Antibody Fv variants against a bacterial HMA domain-containing protein

Target, an HMA domain-containing protein from bacteria: MFKSITFEVIGDQRLNCEKCEQRVTRLLTPLGGVRQVHAQAHDQRINVLFDTTAVEPAALAACLGEAGYETRVVG

Starting Fv, numbered sequentially along each chain: VH: QVQLVQSGAEVKKPGASVKVSCKAFGYTPGLKFMHWVRQAPGQGLEWVGWILINYGDVRYAQKFQGRVTMTRDTSISTAYMELSRLRSDDTAVYYCARVGFYNGRFRGEYWGQGTMVTVSS VL: DIQMTQSPSSVSASVGDRVTIACQASQSDQYSLNWYQQRPGKAPQLLIYKASRLQSGVPSRFSGSGSGTDFTLTINSLQPEDFATYYCQQIYDLPSTFGGGTKLEIK

Folding the sequences together gives this model.
């Protein structure tokens, strides 16, 4: 079953350009169960479409954290 | 208190493989990455890769792609790094380092004591 | 790959001195930079993460600053136990990379 989740980037390290958006996509897409990633610098949001039987939101947040992005779930 | 204990030193010939283990003691909640980092004698630190212990997903540095395999056995809290087709320039101390996250927040980084791998003919 | 250049490669200082170690990234890594201490014969230990945040248990005489490409580690009031090699690490992009190290010798 696929579900959408939205993270907001909340720390000092921000999405500040198209390259940052592409990097977030490359960080998350290889995780098993991730189908689509859409990072948006203008509102500091990362939308992820994922298979709920293969990966949990905590793993997505941890991968973002490993790359320096602090996040919270907003939708 | 997190403690990482690695397997003992290894001496190998060129062309062989080595598998280093890293056992974690002390439970912490959340997601854990096990990084592997090596240090050739008298040299600096070099990142080999990581495994997301909870899920088994891996990332390797390109220079090791095709020669390194990282695995884990969560039932005994142990991660493994196997390096194949060894050459003399793989001689190094290999460290495991565990990075924890809970609710997307950093929860510490702890290192094993290192495992010396010597590759000589 | 992001290359990390550390300077100086070594420094001699006395107990009580203030020491500053620099690290420069070949590309911006924003705040995704760690500092490590490695004592002779021991594993590295994390001192600073995200450029300026102290790992739990690290004495407050250690501080980190900087962002983007230029970062510094400062040790205020150097103690005998601070004799070690110090490394920076970028964790912004894979492969993660380390600086070449700075050996701190106590006179």
């Amino acid at each position: 079953m696929f579900k959408s989740i939205t993270f907001e980037v909340i720390g000092d390290q921000r999405l500040n350009c198209e390259k940052c958006e592409q990097r977030v996509t490359r960080l998350l897409t290889p995780l098993g169960g991730v189908r689509q990633v859409h990072a948006q610098a203008h509102d500091q949001r990362i939308n992820v479409l994922f298979d709920t039987t293969a990966v949990e939101p905590a793993a997505l947040a941890a991968c973002l954290g490993e790359a320096g992005y602090e996040t919270r779930v907003v939708g | 208190q997190v403690q990482l204990v690695q397997s003992g030193a290894e001496v190998k010939k060129p062309g062989a493989s080595v598998k280093v283990s890293c056992k974690a003691f002390g439970y912490t909640p959340g997601l854990k990455f096990m990084h592997w980092v090596r240090q050739a004698p008298g040299q600096g630190l070099e990142w080999v890769g990581w495994i997301l212990i909870n899920y088994g997903d891996v990332r390797y540095a390109q220079k090791f792609q095709g020669r390194v395999t990282m695995t884990r056995d969560t039932s005994i809290s142990t991660a493994y790094m196997e390096l194949s087709r060894l050459r003399s320039d793989d001689t190094a101390v290999y460290y495991c380092a565990r990075v924890g996250f809970y609710n997307g927040r950093f929860r510490g980084e702890y290192w094993g004591q290192g495992t010396m791998v010597t590759v000589s003919s | 790959d992001i290359q990390m250049t550390q300077s100086p490669s070594s420094v001699s200082a006395s107990v009580g001195d203030r020491v500053t170690i620099a690290c420069q990234a070949s590309q911006s890594d924003q705040y995704s930079l760690n500092w490590y201490q490695q004592r002779p014969g021991k594993a590295p230990q994390l001192l600073i993460y995200k450029a300026s945040r102290l790992q739990s248990g690290v004495p407050s005489r250690f501080s980190g600053s900087g962002s983007g490409t230029d970062f510094t580690l400062t040790i205020n009031s150097l103690q005998p136990e601070d004799f070690a090699t110090y490394y920076c690490q970028q964790i912004y992009d894979l492969p993660s990379t380390f600086g070449g190290g700075t050996k701190l010798e106590i006179k």

Every structure and effect described here is a computational prediction rather than a measurement.

1. Light Y92W, in CDR-L3, is expected to give a weaker binder than the starting design. Light Tyr92 rests against target Gln13 and Arg23. The tryptophan stays on Arg23, adds a hydrogen bond to it from its own backbone, and trades Gln13 for target Cys20. Elsewhere, light Tyr31 loses its backbone hydrogen bond to target Gln13, and heavy Phe101 comes away from target Ala62. The larger ring seems to fit only at the expense of other contacts. The starting design remains the current lead.

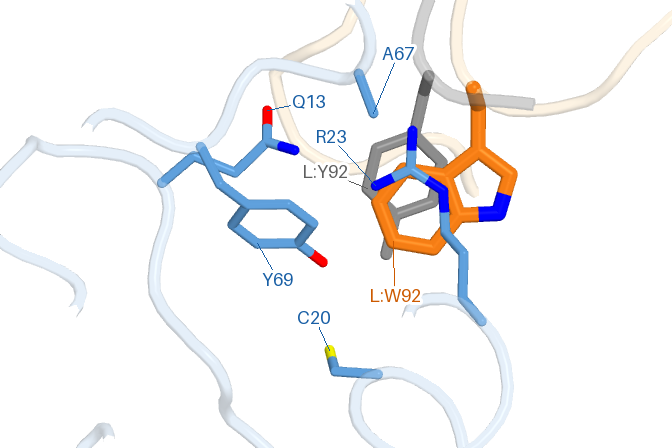
Light Y92W beside target Gln13, Cys20, Arg23 and Tyr69, with the old side chain in gray, the new one in orange and target residues in blue. Only one of the repeated predictions is pictured each time, with dashes for its possible hydrogen bonds; the text goes by what most predictions agree on, which may be fewer bonds.

2. Heavy H35A/light Q30D, in CDR-H1 and CDR-L1, is predicted to be very harmful. In the current lead, heavy His35 hydrogen bonds to target Glu66, while light Gln30 lies against target Gln13 and bonds to the backbone of target Arg14. The candidate cannot be placed reliably on the target, so its contacts are unknown. Alanine removes a partner for the glutamate, and aspartate is shorter than glutamine and lacks its donor group. Either edit, or both, could be responsible, and neither is kept.

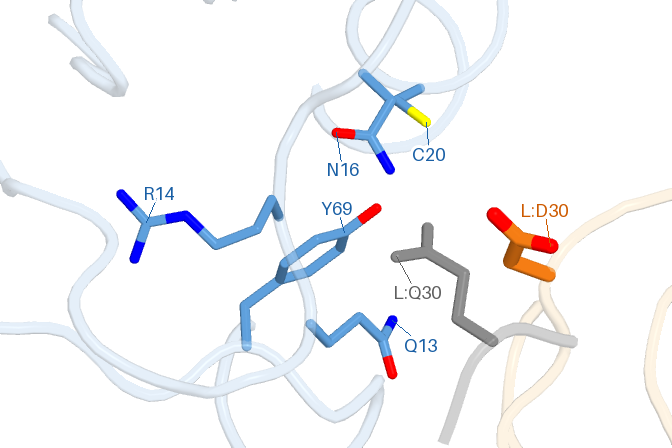
Light Q30D with target Gln13, Arg14, Asn16, Cys20 and Tyr69.

3. With light Y92L, in CDR-L3, the modelled interaction gets much stronger. Leucine keeps the tyrosine's contacts with target Gln13 and Arg23 and also reaches target Tyr69. Further away, heavy Tyr55 picks up target Val55, and heavy Arg105 settles against target Glu70 in a salt bridge, although light Lys50 loses its hydrogen bond to the backbone of target Gly68. Leucine, tyrosine and tryptophan fare progressively worse as size increases, which suggests that a compact hydrophobic side chain here lets both chains sit better on the target. This candidate becomes the current lead.

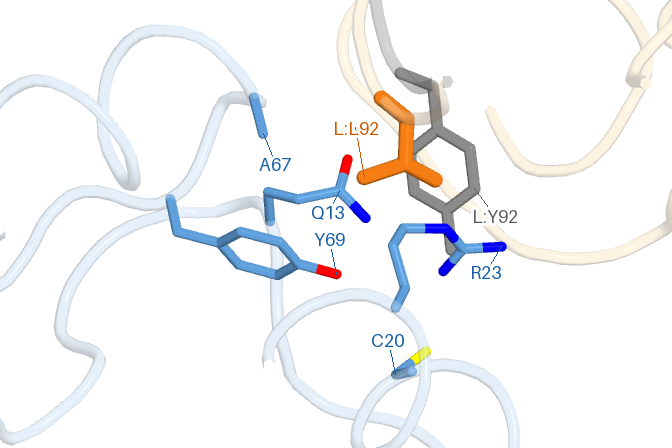
Light Y92L with target Gln13, Cys20, Arg23, Ala67 and Tyr69.

4. Heavy L52W, in CDR-H2, is computed to be strongly unfavorable. Heavy Leu52 only grazes target Leu31 and the helix residues Ala59 and Cys63, and the tryptophan candidate has no dependable pose. This patch of the target is nonpolar, but faint contact with it does not imply spare room. A rigid indole is probably too bulky for the space between the binder loop and the target helix. Leucine stays.

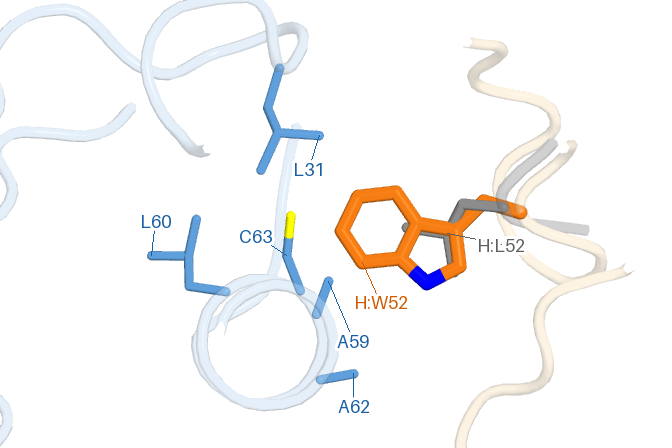
Heavy L52W near target Leu31, Ala59, Leu60, Ala62 and Cys63.

5. The candidate carrying light Q30H, in CDR-L1, is expected to be a much weaker binder. In the current lead, light Gln30 just brushes Gln13 and Asn16 in a target loop. Histidine lies against Asn16 and hydrogen bonds to it, while heavy Tyr55 moves from target Val55 to Glu56. These contacts do not explain so large a loss, and they show that a new hydrogen bond is no guarantee of a better design. The edit is dropped.

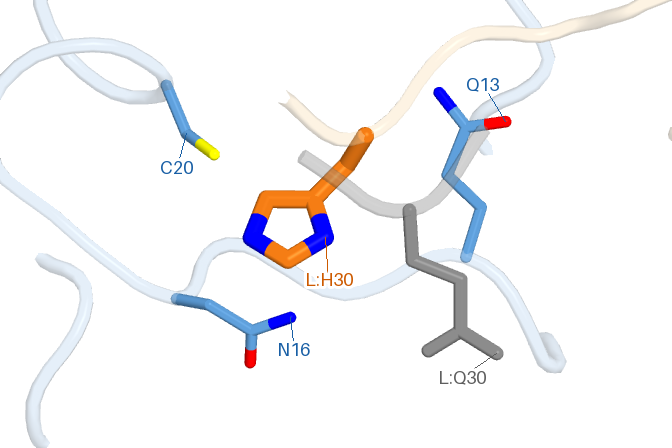
Light Q30H with target Gln13, Asn16 and Cys20.

6. Light S32D, also in CDR-L1, makes the modelled interaction much weaker. Light Ser32 hydrogen bonds through its backbone to target Gln13, and in the starting design its side chain also bonds to Gln13 and to the backbone of target Ala67. With aspartate, no trustworthy complex emerges. A plausible reading is that the site is tight, and a larger, charged group that cannot donate a hydrogen bond sits poorly so close to the target backbone. The current lead is unchanged.

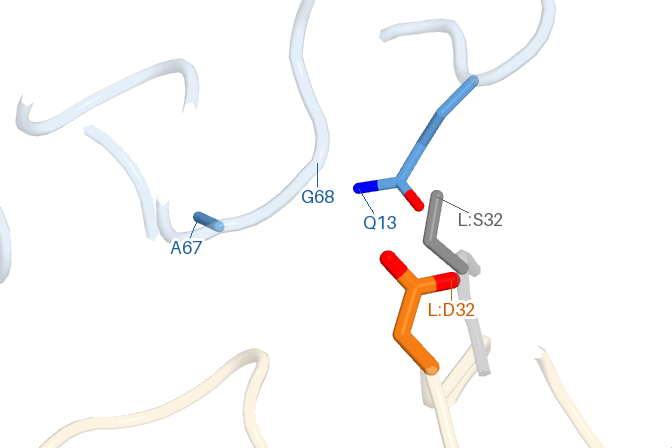
Light S32D with target Gln13, Ala67 and Gly68.

7. Heavy F33A, in CDR-H1, is predicted to be severely harmful. The ring of heavy Phe33 covers Ala62, Cys63 and Glu66 on neighboring turns of a target helix. Once it is cut back to a methyl group, the placement of the Fv becomes uncertain. The small target side chains at 62 and 63 probably leave a shallow surface that takes a broad hydrophobic group to cover. Phenylalanine is retained.

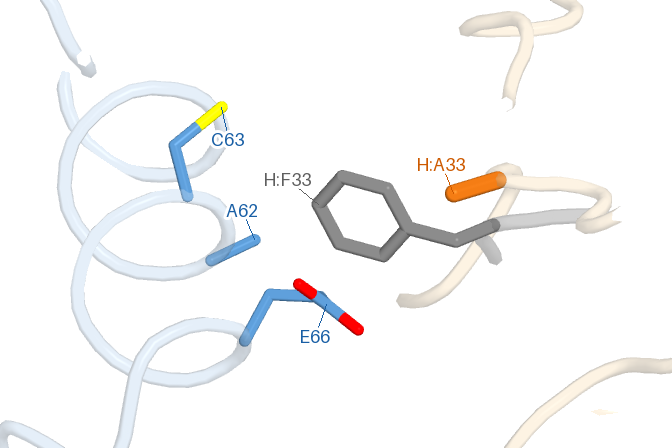
Heavy F33A, laid onto the earlier design's pose, with target Ala62, Cys63 and Glu66.

8. Light S32F, in CDR-L1, is computed to be highly unfavorable. The serine's backbone bonds to target Gln13 in the current lead, whereas the phenylalanine candidate gives no pose firm enough to read contacts from. Since a neutral ring fares badly just as aspartate does, charge alone is an unlikely explanation. Limited space, loss of the hydroxyl, or both would fit the two results. Serine stays in place.

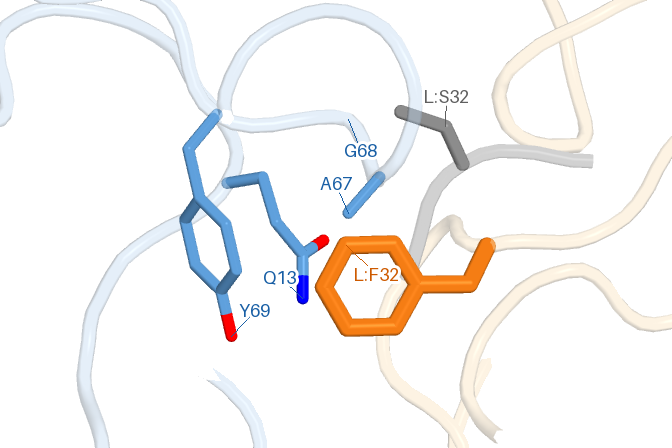
Light S32F with target Gln13, Ala67, Gly68 and Tyr69.

9. Heavy Y55D/light D93S, in CDR-H2 and CDR-L3, is expected to give a far weaker binder. Heavy Tyr55 lies on the nonpolar side chains of target Val55 and Ala59, and light Asp93 forms salt bridges with Arg23 and Arg26 on the other target helix. The candidate's binding mode is unresolved. One edit puts a charge where a ring meets a hydrophobic patch, and the other removes the charge that matches the arginines. Both look costly, but their shares cannot be separated, and both are discarded.

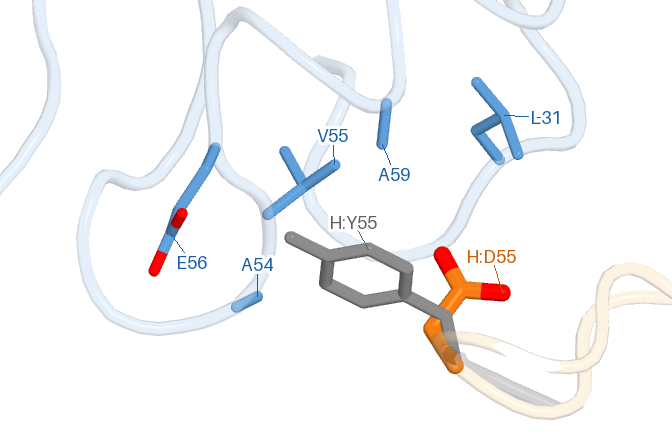
Heavy Y55D, laid onto the earlier design's pose, with target Leu31, Ala54, Val55, Glu56 and Ala59.

10. With heavy L52R/R59Y, both in CDR-H2, the modelled interaction gets weaker. In place of the leucine's faint contacts, heavy Arg52 hydrogen bonds to the backbones of target Gly32 and Ala54 and touches target Val55. Heavy Tyr59 stays on target Pro30 but lacks the arginine's hydrogen bond to the backbone of target Leu27. The pose shifts: light Lys50 gains a salt bridge with target Asp12, while heavy Leu31 leaves target Ala58, Ala59 and Ala62. The new polar contacts apparently do not repay the lost hydrophobic packing, though neither edit can be blamed alone. The pair is not carried forward.

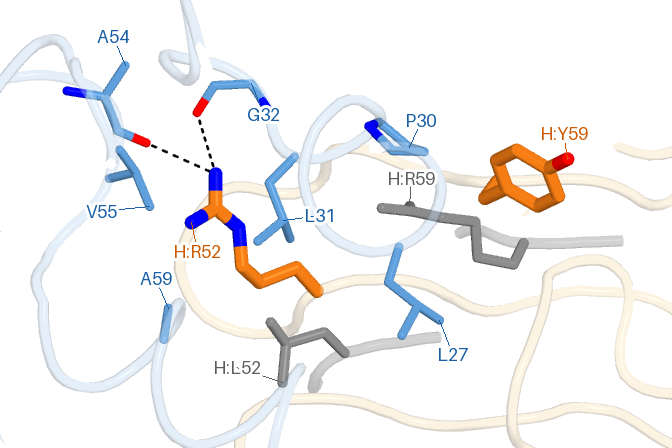
Heavy L52R/R59Y with target Leu27, Pro30, Gly32, Ala54 and Val55.

11. Light D29V, in CDR-L1, is predicted to be helpful. The aspartate's salt bridge with target Arg23 goes, and valine only skims target Gln13. However, light Gln30 gains a hydrogen bond to target Tyr69 and light Lys50 regains its bond to the backbone of target Gly68, while light Arg53 loses a salt bridge with target Asp12. The benefit is probably indirect, through a better seating of the light chain. The bridge from position 29 may be dispensable because light Asp93 already pairs with target Arg23. This candidate is now the current lead.

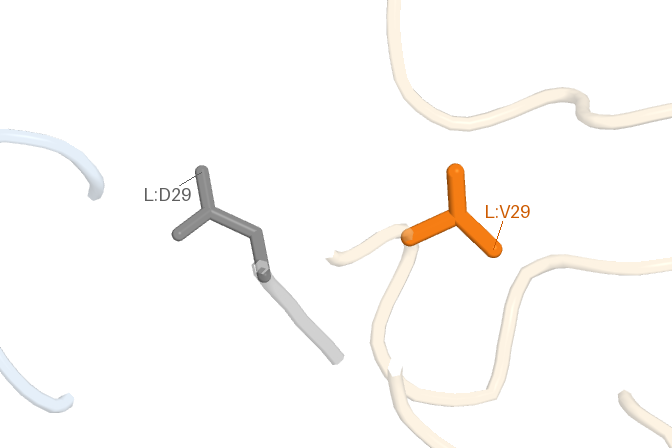
Light D29V, with the old binder laid onto the new pose and no target residue close enough to be drawn.

12. Heavy F101Y, in CDR-H3, is predicted to be harmless, with no real gain either. Both rings lie over target Ala62, Gly65 and Glu66. Tyrosine adds hydrogen bonds to the backbones of Gly65 and Glu66 and to the Glu66 side chain, but light Ser32 loses its backbone bond to target Gln13. That loss, or the cost of taking a hydroxyl out of water, may cancel the new bonds. The current lead keeps phenylalanine.

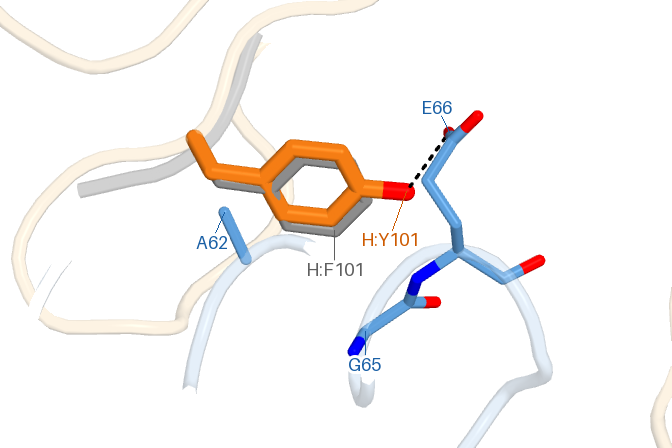
Heavy F101Y with target Ala62, Gly65 and Glu66.

13. Light S32H, in CDR-L1, is expected to make a much weaker binder. In the current lead, light Ser32 bonds to target Gln13 through both backbone and side chain, and also to the backbone of target Ala67. The histidine candidate finds no convincing position on the target. Histidine can donate and accept hydrogen bonds, so polarity alone seems insufficient. Aspartate, phenylalanine and histidine are all larger than serine, which points to a close fit around the small hydroxyl. The edit is set aside.

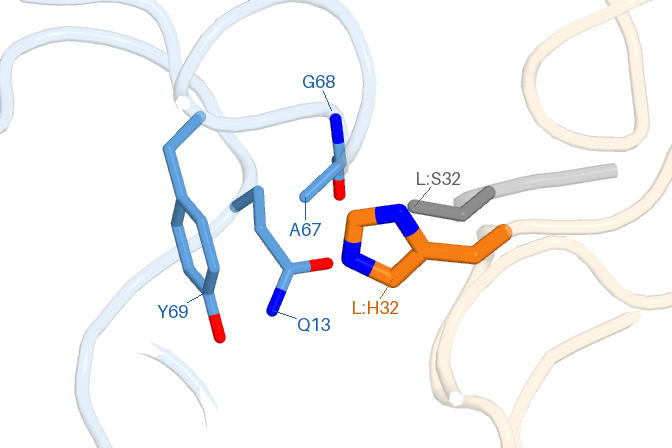
Light S32H with target Gln13, Ala67, Gly68 and Tyr69.

14. Heavy G100D/light I91K, in CDR-H3 and CDR-L3, is computed to be favorable. Light Ile91 makes only glancing contact with target Glu66 and Ala67, whereas lysine forms a salt bridge with Glu66, which also bonds to heavy His35. Heavy position 100 has no persistent target contact as either glycine or aspartate. Giving the glutamate a positive partner is the most visible explanation, but the aspartate could also act by shaping its loop, and neither edit is tested alone. Both enter the current lead.

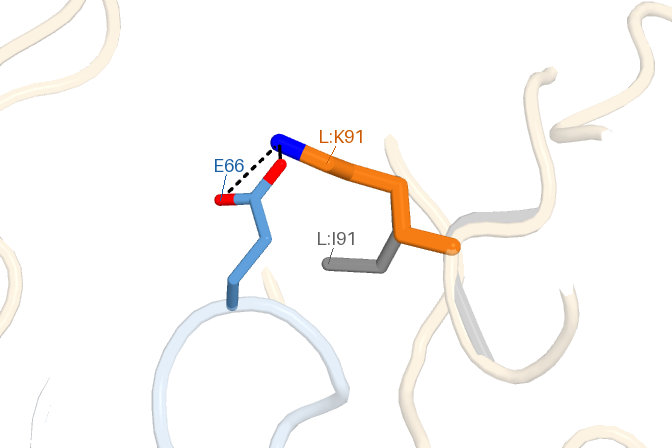
Light I91K with target Glu66.

15. Heavy R105D, in CDR-H3, leaves the modelled interaction about as strong as before. Heavy Arg105 lies against target Glu70 and hydrogen bonds to the backbone of Thr71 in a target strand, while aspartate makes no lasting contact. Because even a charge reversal matters little, the arginine's contacts appear to contribute little, perhaps because light Lys50 and Arg53 already pair with target Glu70. The current lead stands.

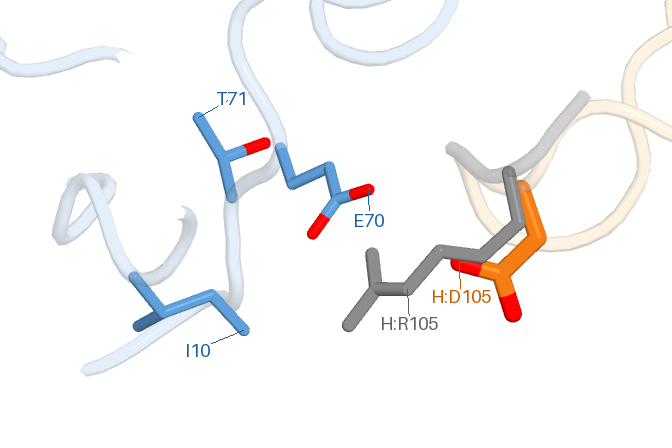
Heavy R105D with target Ile10, Glu70 and Thr71.

The best design overall is candidate 14, which carries heavy G100D and light D29V/I91K/Y92L. It is expected to be a far stronger binder than the starting design, and its interface is predicted with confidence.

Its sequence: VH: QVQLVQSGAEVKKPGASVKVSCKAFGYTPGLKFMHWVRQAPGQGLEWVGWILINYGDVRYAQKFQGRVTMTRDTSISTAYMELSRLRSDDTAVYYCARVDFYNGRFRGEYWGQGTMVTVSS VL: DIQMTQSPSSVSASVGDRVTIACQASQSVQYSLNWYQQRPGKAPQLLIYKASRLQSGVPSRFSGSGSGTDFTLTINSLQPEDFATYYCQQKLDLPSTFGGGTKLEIK

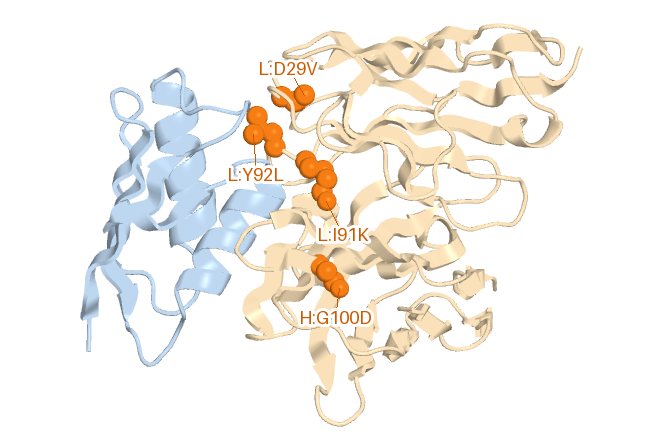
The whole final complex, with the target in pale blue, the binder in pale orange and the side chains that differ from the start as orange spheres.

The predictions favor a binder that covers the target helix from Ala58 to Ala67 with hydrophobic side chains, here heavy Leu31, Phe33, Tyr55 and Phe101. The evidence is most direct for the ring at heavy 33, while heavy 101 accepts phenylalanine or tyrosine. Target Glu66, the charged residue in that stretch, appears best served by a hydrogen bond from heavy His35 and a positive charge at light 91, although both positions are edited only in pairs, and the lysine comes together with heavy Asp100. Beside the helix, heavy Asp57 and Arg59 bond to the target backbone at Gly32 and Leu27.

On the light chain, the predictions favor a small serine at 32 against target Gln13 and Ala67, glutamine at 30, and leucine rather than an aromatic ring at 92, next to target Arg23 and Tyr69. An acid at light 93 complements target Arg23 and Arg26, whereas light 29 does better with valine than with another acid. Heavy 105 tolerates either charge. The predictions argue against enlarging light 32, putting histidine at light 30 or tryptophan at heavy 52 or light 92, removing the ring at heavy 33, and giving up hydrophobic cover of the target helix in exchange for extra polar contacts.